# A nanobody against S-adenosyl-L-homocysteine hydrolase

The target is S-adenosyl-L-homocysteine hydrolase from Croceibacter atlanticus, possibly a single domain of it.

Target sequence: MRTNSFFLFCIFVASLISCSDSTEDLDVDYEDSAINRAALIIGTWQLSNQTQNGETVTLNECNKSGTITFDGEQVTTTTYRINSDTEDCNLNSTKSLLYEFEADDALLFIENQNQSQIEIGIINDSILSLIEEGYTSSGELISFETTFTR

Starting nanobody, numbered sequentially like the target: QVQLQESGGGLEQAGDSLRLSCAASGLTISTAIIGWFRQAPGKEREFVAYISSDGGSTYYTNSVKGRFTISRDNAKNTVYLQMNSLKPEDTAVYYCARWVKILLFGDGTTIFYWGQGTQVTVSS

Structure prediction before any mutation:
Amino acid sequence: MRTNSFFLFCIFVASLISCSDSTEDLDVDYEDSAINRAALIIGTWQLSNQTQNGETVTLNECNKSGTITFDGEQVTTTTYRINSDTEDCNLNSTKSLLYEFEADDALLFIENQNQSQIEIGIINDSILSLIEEGYTSSGELISFETTFTR
Amino acid sequence: QVQLQESGGGLEQAGDSLRLSCAASGLTISTAIIGWFRQAPGKEREFVAYISSDGGSTYYTNSVKGRFTISRDNAKNTVYLQMNSLKPEDTAVYYCARWVKILLFGDGTTIFYWGQGTQVTVSS
Repeated sequence: MRTNSFFLFCIFVASLISCSDSTEDLDVDYEDSAINRAALIIGTWQLSNQTQNGETVTLNECNKSGTITFDGEQVTTTTYRINSDTEDCNLNSTKSLLYEFEADDALLFIENQNQSQIEIGIINDSILSLIEEGYTSSGELISFETTFTR
Repeated sequence: QVQLQESGGGLEQAGDSLRLSCAASGLTISTAIIGWFRQAPGKEREFVAYISSDGGSTYYTNSVKGRFTISRDNAKNTVYLQMNSLKPEDTAVYYCARWVKILLFGDGTTIFYWGQGTQVTVSS
């Protein structure tokens, strides 16, 4: 009767222990994901599309000159509008707000003490989408998704 | 998330007074427009009152002017509606609301964040 079977049991037990559910992996993934998104969002993104409750909002080429820029502290938007008299595409506004991440997929945009929550829909190296969601005056859900590219 | 929680509703008689409270979280009321709407059975929500972000201006629908007073307590992050000289016509669910125009590109549509509502019933 051979006693070498103990080595096989140790390997099997070690394999079972390595397959355990670990909240430590979730914690590491969360922190890495948050740091990665904070870095990914940095830079200038160009307006590409907007939807309202999933339906495309019409944007002309002048509107699509608009940008959003994140620098780690401030978010800055620029908007453009056609001058109806000359048909030139003119800068319409530039606004800067403080921002911070509230969660992995949520931003706070801060003007004085006013806070607006903005959800991140998509973020990768080339696409950013931001979601503004709430209700109408009659209590119906309304959702805007603004998509930017770079 | 912005959360608004109303309290203070109840059953009153005509001529009585009642104070509603709206406690906010996820929002600092000192820089926000907050107000009250109401909805009677079978009717649409109607504007009642709001207070400006700096607290310097208040606005009321005509049917409540002189009877209702909106105020804020920034330390408690709470908005109040003092309702005096109540009438049966004031019977409704009262909603606290904050509203903003969208910040990103679009037509400047207003979006609302609503509380759960509190029932006010005024019997004659």

Every structure and binding effect described here is computed, not measured.

## CDR3 near target E132

The first mutant is L103->P. This CDR3 leucine rests against target F109, and its backbone hydrogen-bonds to target E132. Predicted binding goes down, so the starting sequence remains the working design. The proline lies against target F144 instead, with neither original contact. It has no backbone NH to offer a carboxylate, which probably explains part of the loss.

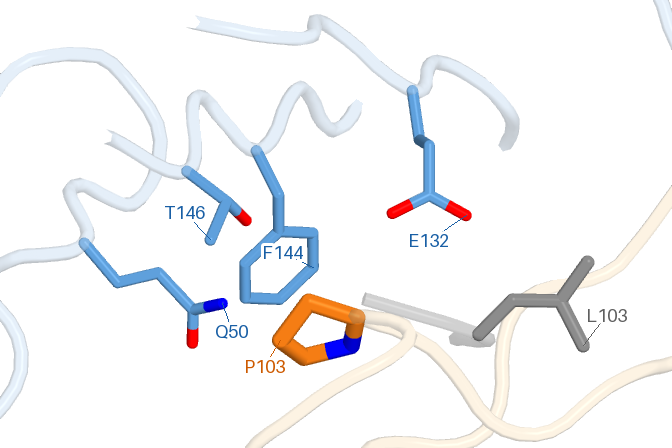
L103->P near target Q50, E132, F144 and T146, with the old binder laid onto the new pose, the old side chain gray, the new one orange and target residues blue. Dashes in these pictures mark polar contacts in a single prediction; the discussion ignores those that don't recur across predictions.

Next comes T31->N/R98->I/L104->P. Binder T31 grazes target Q113 and N114, and binder R98 grazes N114 and Q115. Binder L104 sits against target L130 and E132, with a backbone hydrogen bond to the latter. These changes sharply lower predicted affinity, and the complex cannot be modelled reliably. Proline again removes an NH beside E132, but the other changes could share the blame.

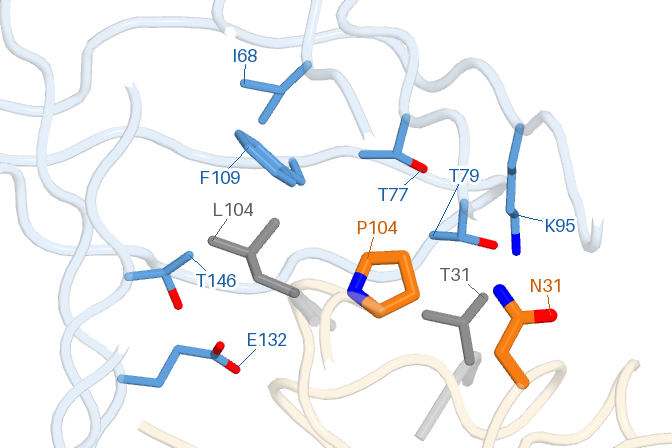
L104->P and T31->N, with target residues including F109, E132 and T146.

I102->L alters a CDR3 side chain lying against target E132 and F144. Binding is predicted to be comparable, and the change is not kept. Leucine covers the same residues, so the branching seems to matter little. A new salt bridge between binder D107 and target R81 brings no evident gain.

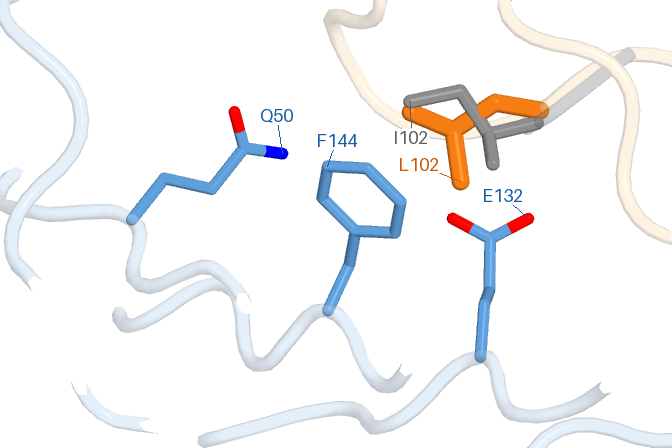
I102->L beside target Q50, E132 and F144.

## CDR3 along target G134 to F144

F112->W changes a residue that pairs backbone to backbone with target Y135 and leans on Y135, T136 and S137. It is predicted to reduce affinity greatly, and no dependable pose emerges. The larger indole may not fit without disturbing that backbone pairing.

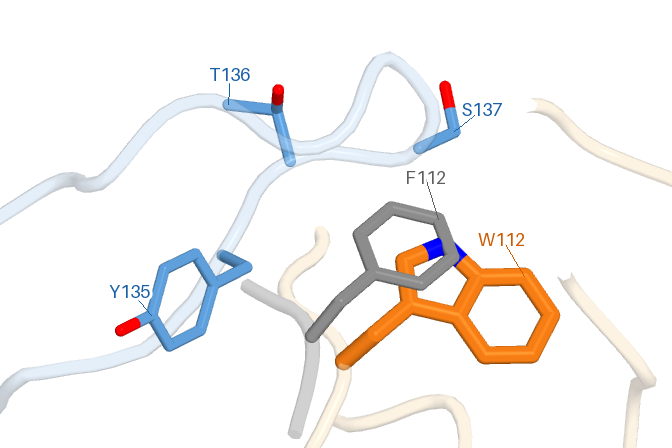
F112->W with target Y135, T136 and S137.

In L27->M/G106->L/T109->V, binder L27 has no consistent contact, G106 brushes target Q50, and T109 rests on target F144. Predicted binding falls steeply, leaving no trustworthy pose. Losing a flexible glycine or the threonine hydroxyl could upset the shape of CDR3, though the effects cannot be separated.

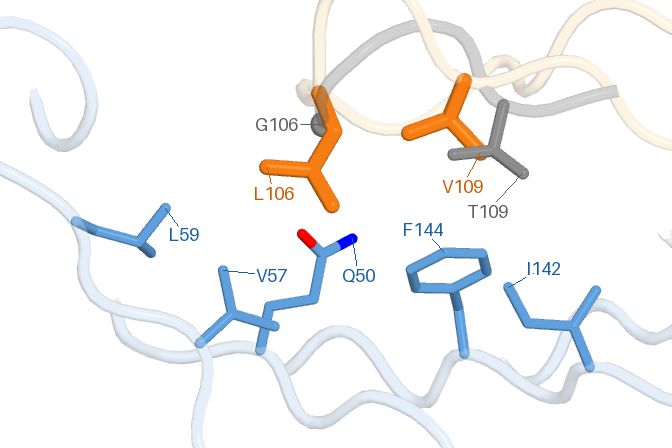
G106->L and T109->V with target Q50, V57, L59, I142 and F144.

I111->P replaces a side chain lying over target G134. Introducing it lowers predicted affinity severely, and the binder's placement becomes uncertain. Proline restricts the backbone right beside binder F112, so it plausibly spoils the pairing with target Y135.

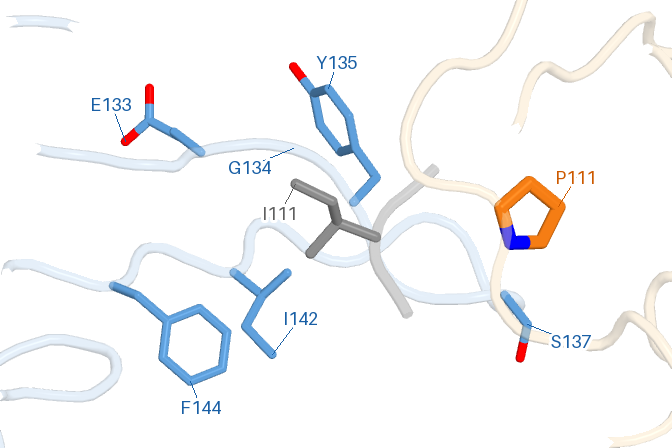
I111->P, laid onto the earlier design's pose, near target E133, G134, Y135 and F144.

F112->Y returns to the ring lying along target Y135 to S137. Binding is predicted to be better, and this mutant becomes the working design. Tyrosine keeps the same backbone pairing and side-chain neighbors, so the contacts do not explain the gain. Its hydroxyl may suit this polar edge while adding less bulk than tryptophan.

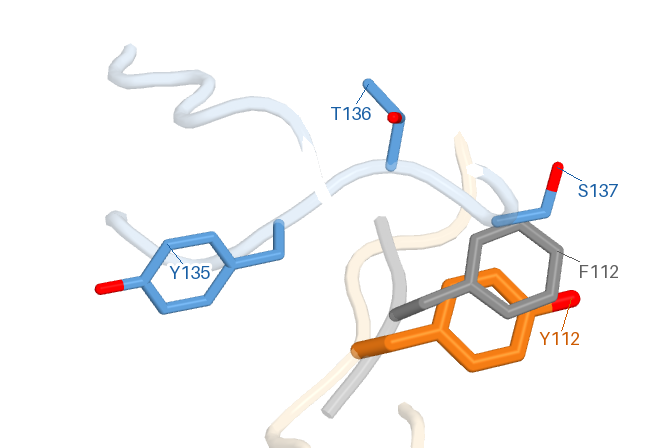
F112->Y with target Y135, T136 and S137.

## The middle of CDR3 and its flanks

F105->A trims a ring that contacts target L47, G66, T67, T79 and F148. It is predicted to preserve affinity and is not carried forward. The alanine sits against target F144, with its backbone hydrogen-bonded to target E132. The loop apparently has another way to settle, which offsets the lost ring.

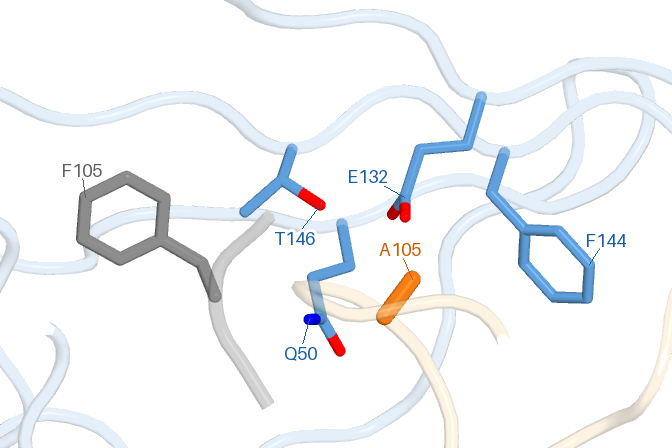
F105->A near target Q50, E132, F144 and T146, with the old binder laid onto the new pose.

The next mutant is I111->M/Y112->F/Y113->R. Binder I111 now touches target E133 and I142, Y112 pairs with target Y135, and Y113 hydrogen-bonds to the backbone of target E133. Predicted binding drops. The hydrogen bonds survive, methionine also reaches target G134, and binder V2, L27 and T28 gain contacts along target Q113 to Q115. However, F112 no longer leans on Y135. Undoing the earlier tyrosine change probably contributes to the decline.

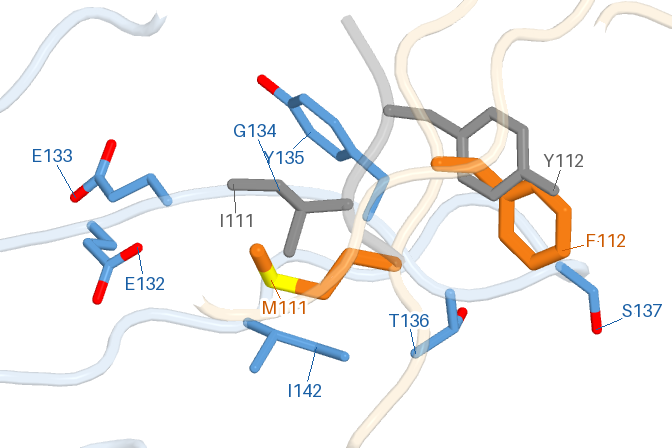
I111->M and Y112->F with target E132 to S137 and I142.

In S53->E/L104->S/D107->T, S53 in CDR2 skims target Q113 and binder D107 has no persistent partner. Binder L104 covers target L130 and E132, its backbone bonding to Q50 and E132. Together the changes greatly lower predicted affinity, and no reliable pose is found. Serine keeps the backbone NH but gives up the nonpolar cover for L130, a plausible cost that is not tested alone.

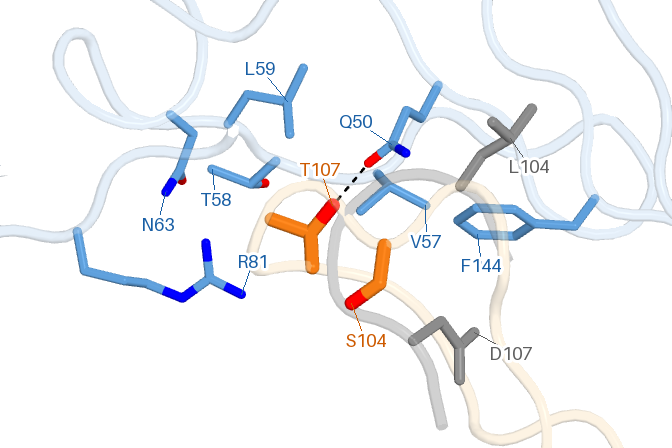
L104->S and D107->T with target residues including Q50, R81 and F144.

I102->A/F105->A/I111->L removes the isoleucine against target E132 and F144, trims the ring near target F148 again, and reshapes the side chain on target E133 and I142. Binding is predicted to be better, and this becomes the working design.

Binder A102 only grazes E132, while A105 bonds to E132 through its backbone and rests on F144. Binder L111 now spans E132, G134 and F144. Binder L103, L104 and Y113 also gain packing against target L97, T146 and E133, respectively. The alanines may make room for leucine to take over at F144. F105->A was neutral alone, and neither of the other changes is isolated, so the credit goes to the combination.

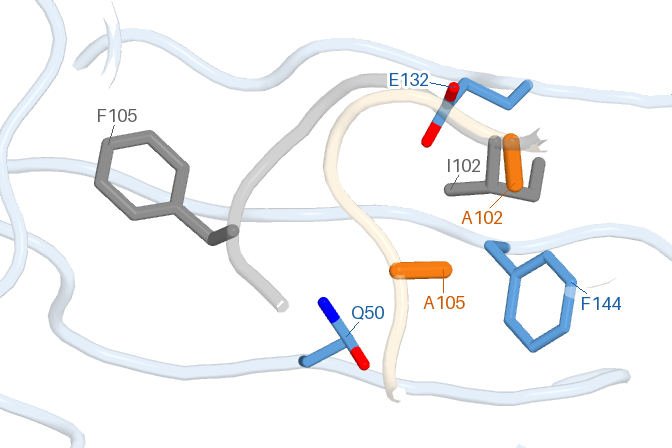
F105->A and I102->A near target Q50, E132 and F144, with the old binder laid onto the new pose.

## CDR1, CDR2 and the end of CDR3

I29->V shortens a CDR1 residue with no regular target contact. It is predicted to preserve affinity and is not kept. Valine is just as uninvolved, which probably explains the tolerance. Binder L104 loses touch with target T146 at no apparent cost.

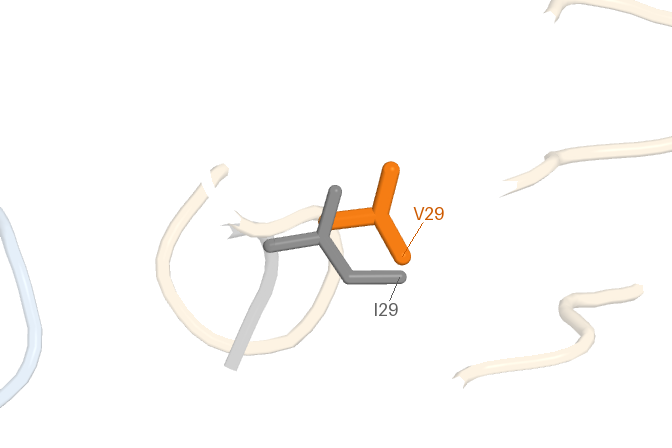
I29->V, with no target residue close enough to be drawn.

In G26->S/K101->V/Y113->W, binder G26 and K101 lightly touch target Q117 and S116, respectively. Binder Y113 lies on target E133 and G134 and bonds to the E133 backbone. Predicted binding is far weaker.

Binder S26 makes no lasting contact, V101 gains a backbone bond to S116, and W113 keeps the tyrosine's contacts while reaching target Y135. Meanwhile binder Y112 loses its packing on Y135, and L111 trades target E132 for T136 and I142. The indole may displace its neighbors, although losing the lysine's charge or the glycine's flexibility could also matter.

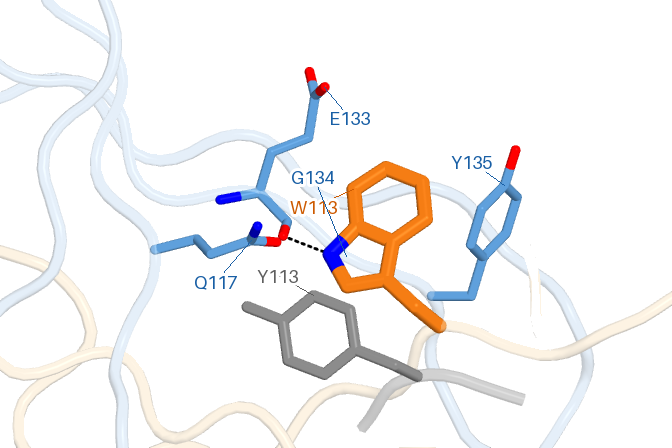
Y113->W with target Q117, E133, G134 and Y135.

L111->Y changes the leucine spanning target E132, G134 and F144. Introducing it lowers predicted affinity sharply. Tyrosine stays on G134 but leaves E132 and F144 for E133 and I142. Farther away, binder T31 loses its backbone pairing and packing with target Q115, and S53 loses its bond to target Q113. The ring is probably too bulky here and shifts the binder's seating.

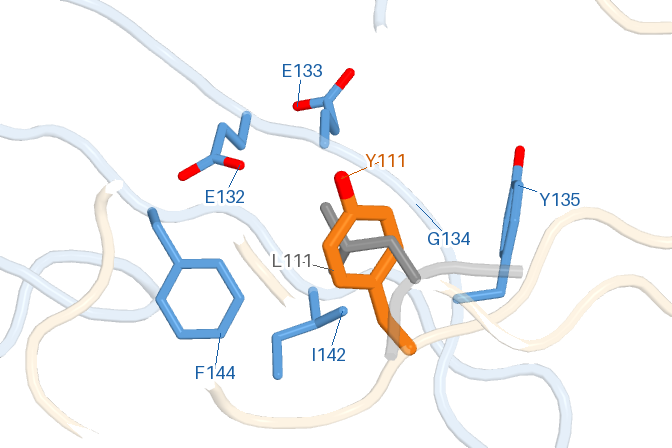
L111->Y with target E132 to Y135, I142 and F144.

S53->G removes a side chain that touches target Q113 and hydrogen-bonds to its backbone. Binding is predicted to be comparable, and the serine stays. Glycine makes only glancing contact, and binder T31 again loses its backbone pairing with target Q115. These bonds seem dispensable, so their loss alone is unlikely to explain the previous mutant.

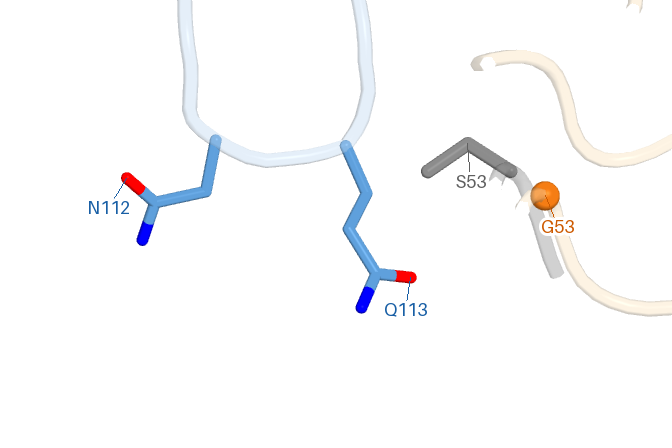
S53->G beside target N112 and Q113.

G26->D/S53->R/L111->Y changes the glycine near target Q117, the serine bonded to target Q113, and the leucine over target F144. It is predicted to reduce affinity greatly. Binder D26 finds no stable partner, R53 touches Q113 without the hydrogen bond, and the T31 pairing disappears.

This time Y111 hydrogen-bonds to target E132 and lies across E132 to G134, I142 and F144. That broader contact does not rescue the mutant. Since tyrosine was damaging by itself, it remains the likeliest cause.

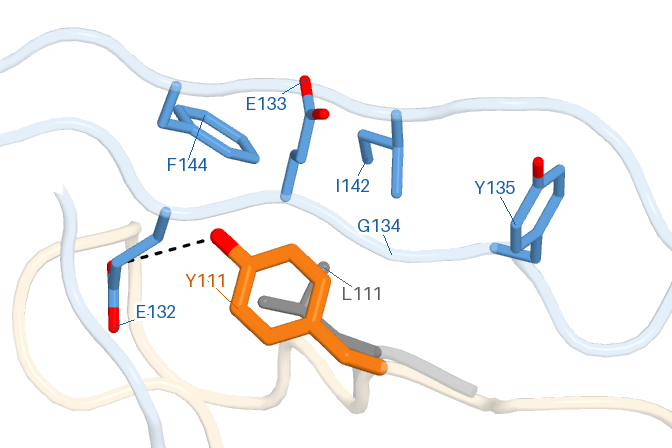
L111->Y in the combined mutant, with target E132 to Y135, I142 and F144.

## What the target wants

The best design carries I102->A/F105->A/I111->L/F112->Y. It has a confidently modelled interface and far better predicted binding than the start.

Final sequence: QVQLQESGGGLEQAGDSLRLSCAASGLTISTAIIGWFRQAPGKEREFVAYISSDGGSTYYTNSVKGRFTISRDNAKNTVYLQMNSLKPEDTAVYYCARWVKALLAGDGTTLYYWGQGTQVTVSS

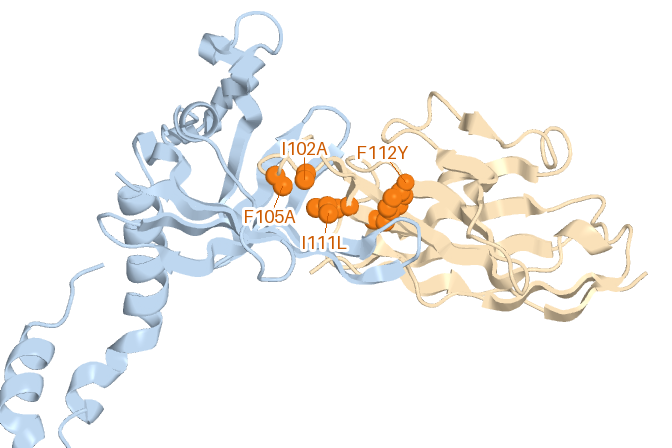
The whole final complex, with the target pale blue, the binder pale orange and the side chains that differ from the start as orange spheres.

The predictions favor an interface carried by CDR3. Binder L103 and L104 supply nonpolar side chains for target L97, F109, L130 and F148, while the backbone of binder 103 to 106 bonds to target E132 and Q50. Alanines at binder 102 and 105 work well together with leucine at 111, which joins A105 and T109 against target F144.

At binder 112, tyrosine is preferred to phenylalanine and pairs with the backbone of target Y135. Binder Y113 and framework W114 extend the contact along that stretch of the target. The modelled salt bridge from binder D107 to target R81, and the bonds from binder R98 to target N114 and Q115, are not tested in isolation. Binder positions 29 and 53 tolerate smaller residues.

The predictions argue against proline at binder 103 or 111, tyrosine at 111 and tryptophan at 112. Proline or serine at 104 and tryptophan at 113 are also suspect, though seen only alongside other changes. Overall, they favor modestly sized side chains that leave the CDR3 backbone free to hydrogen-bond to the target.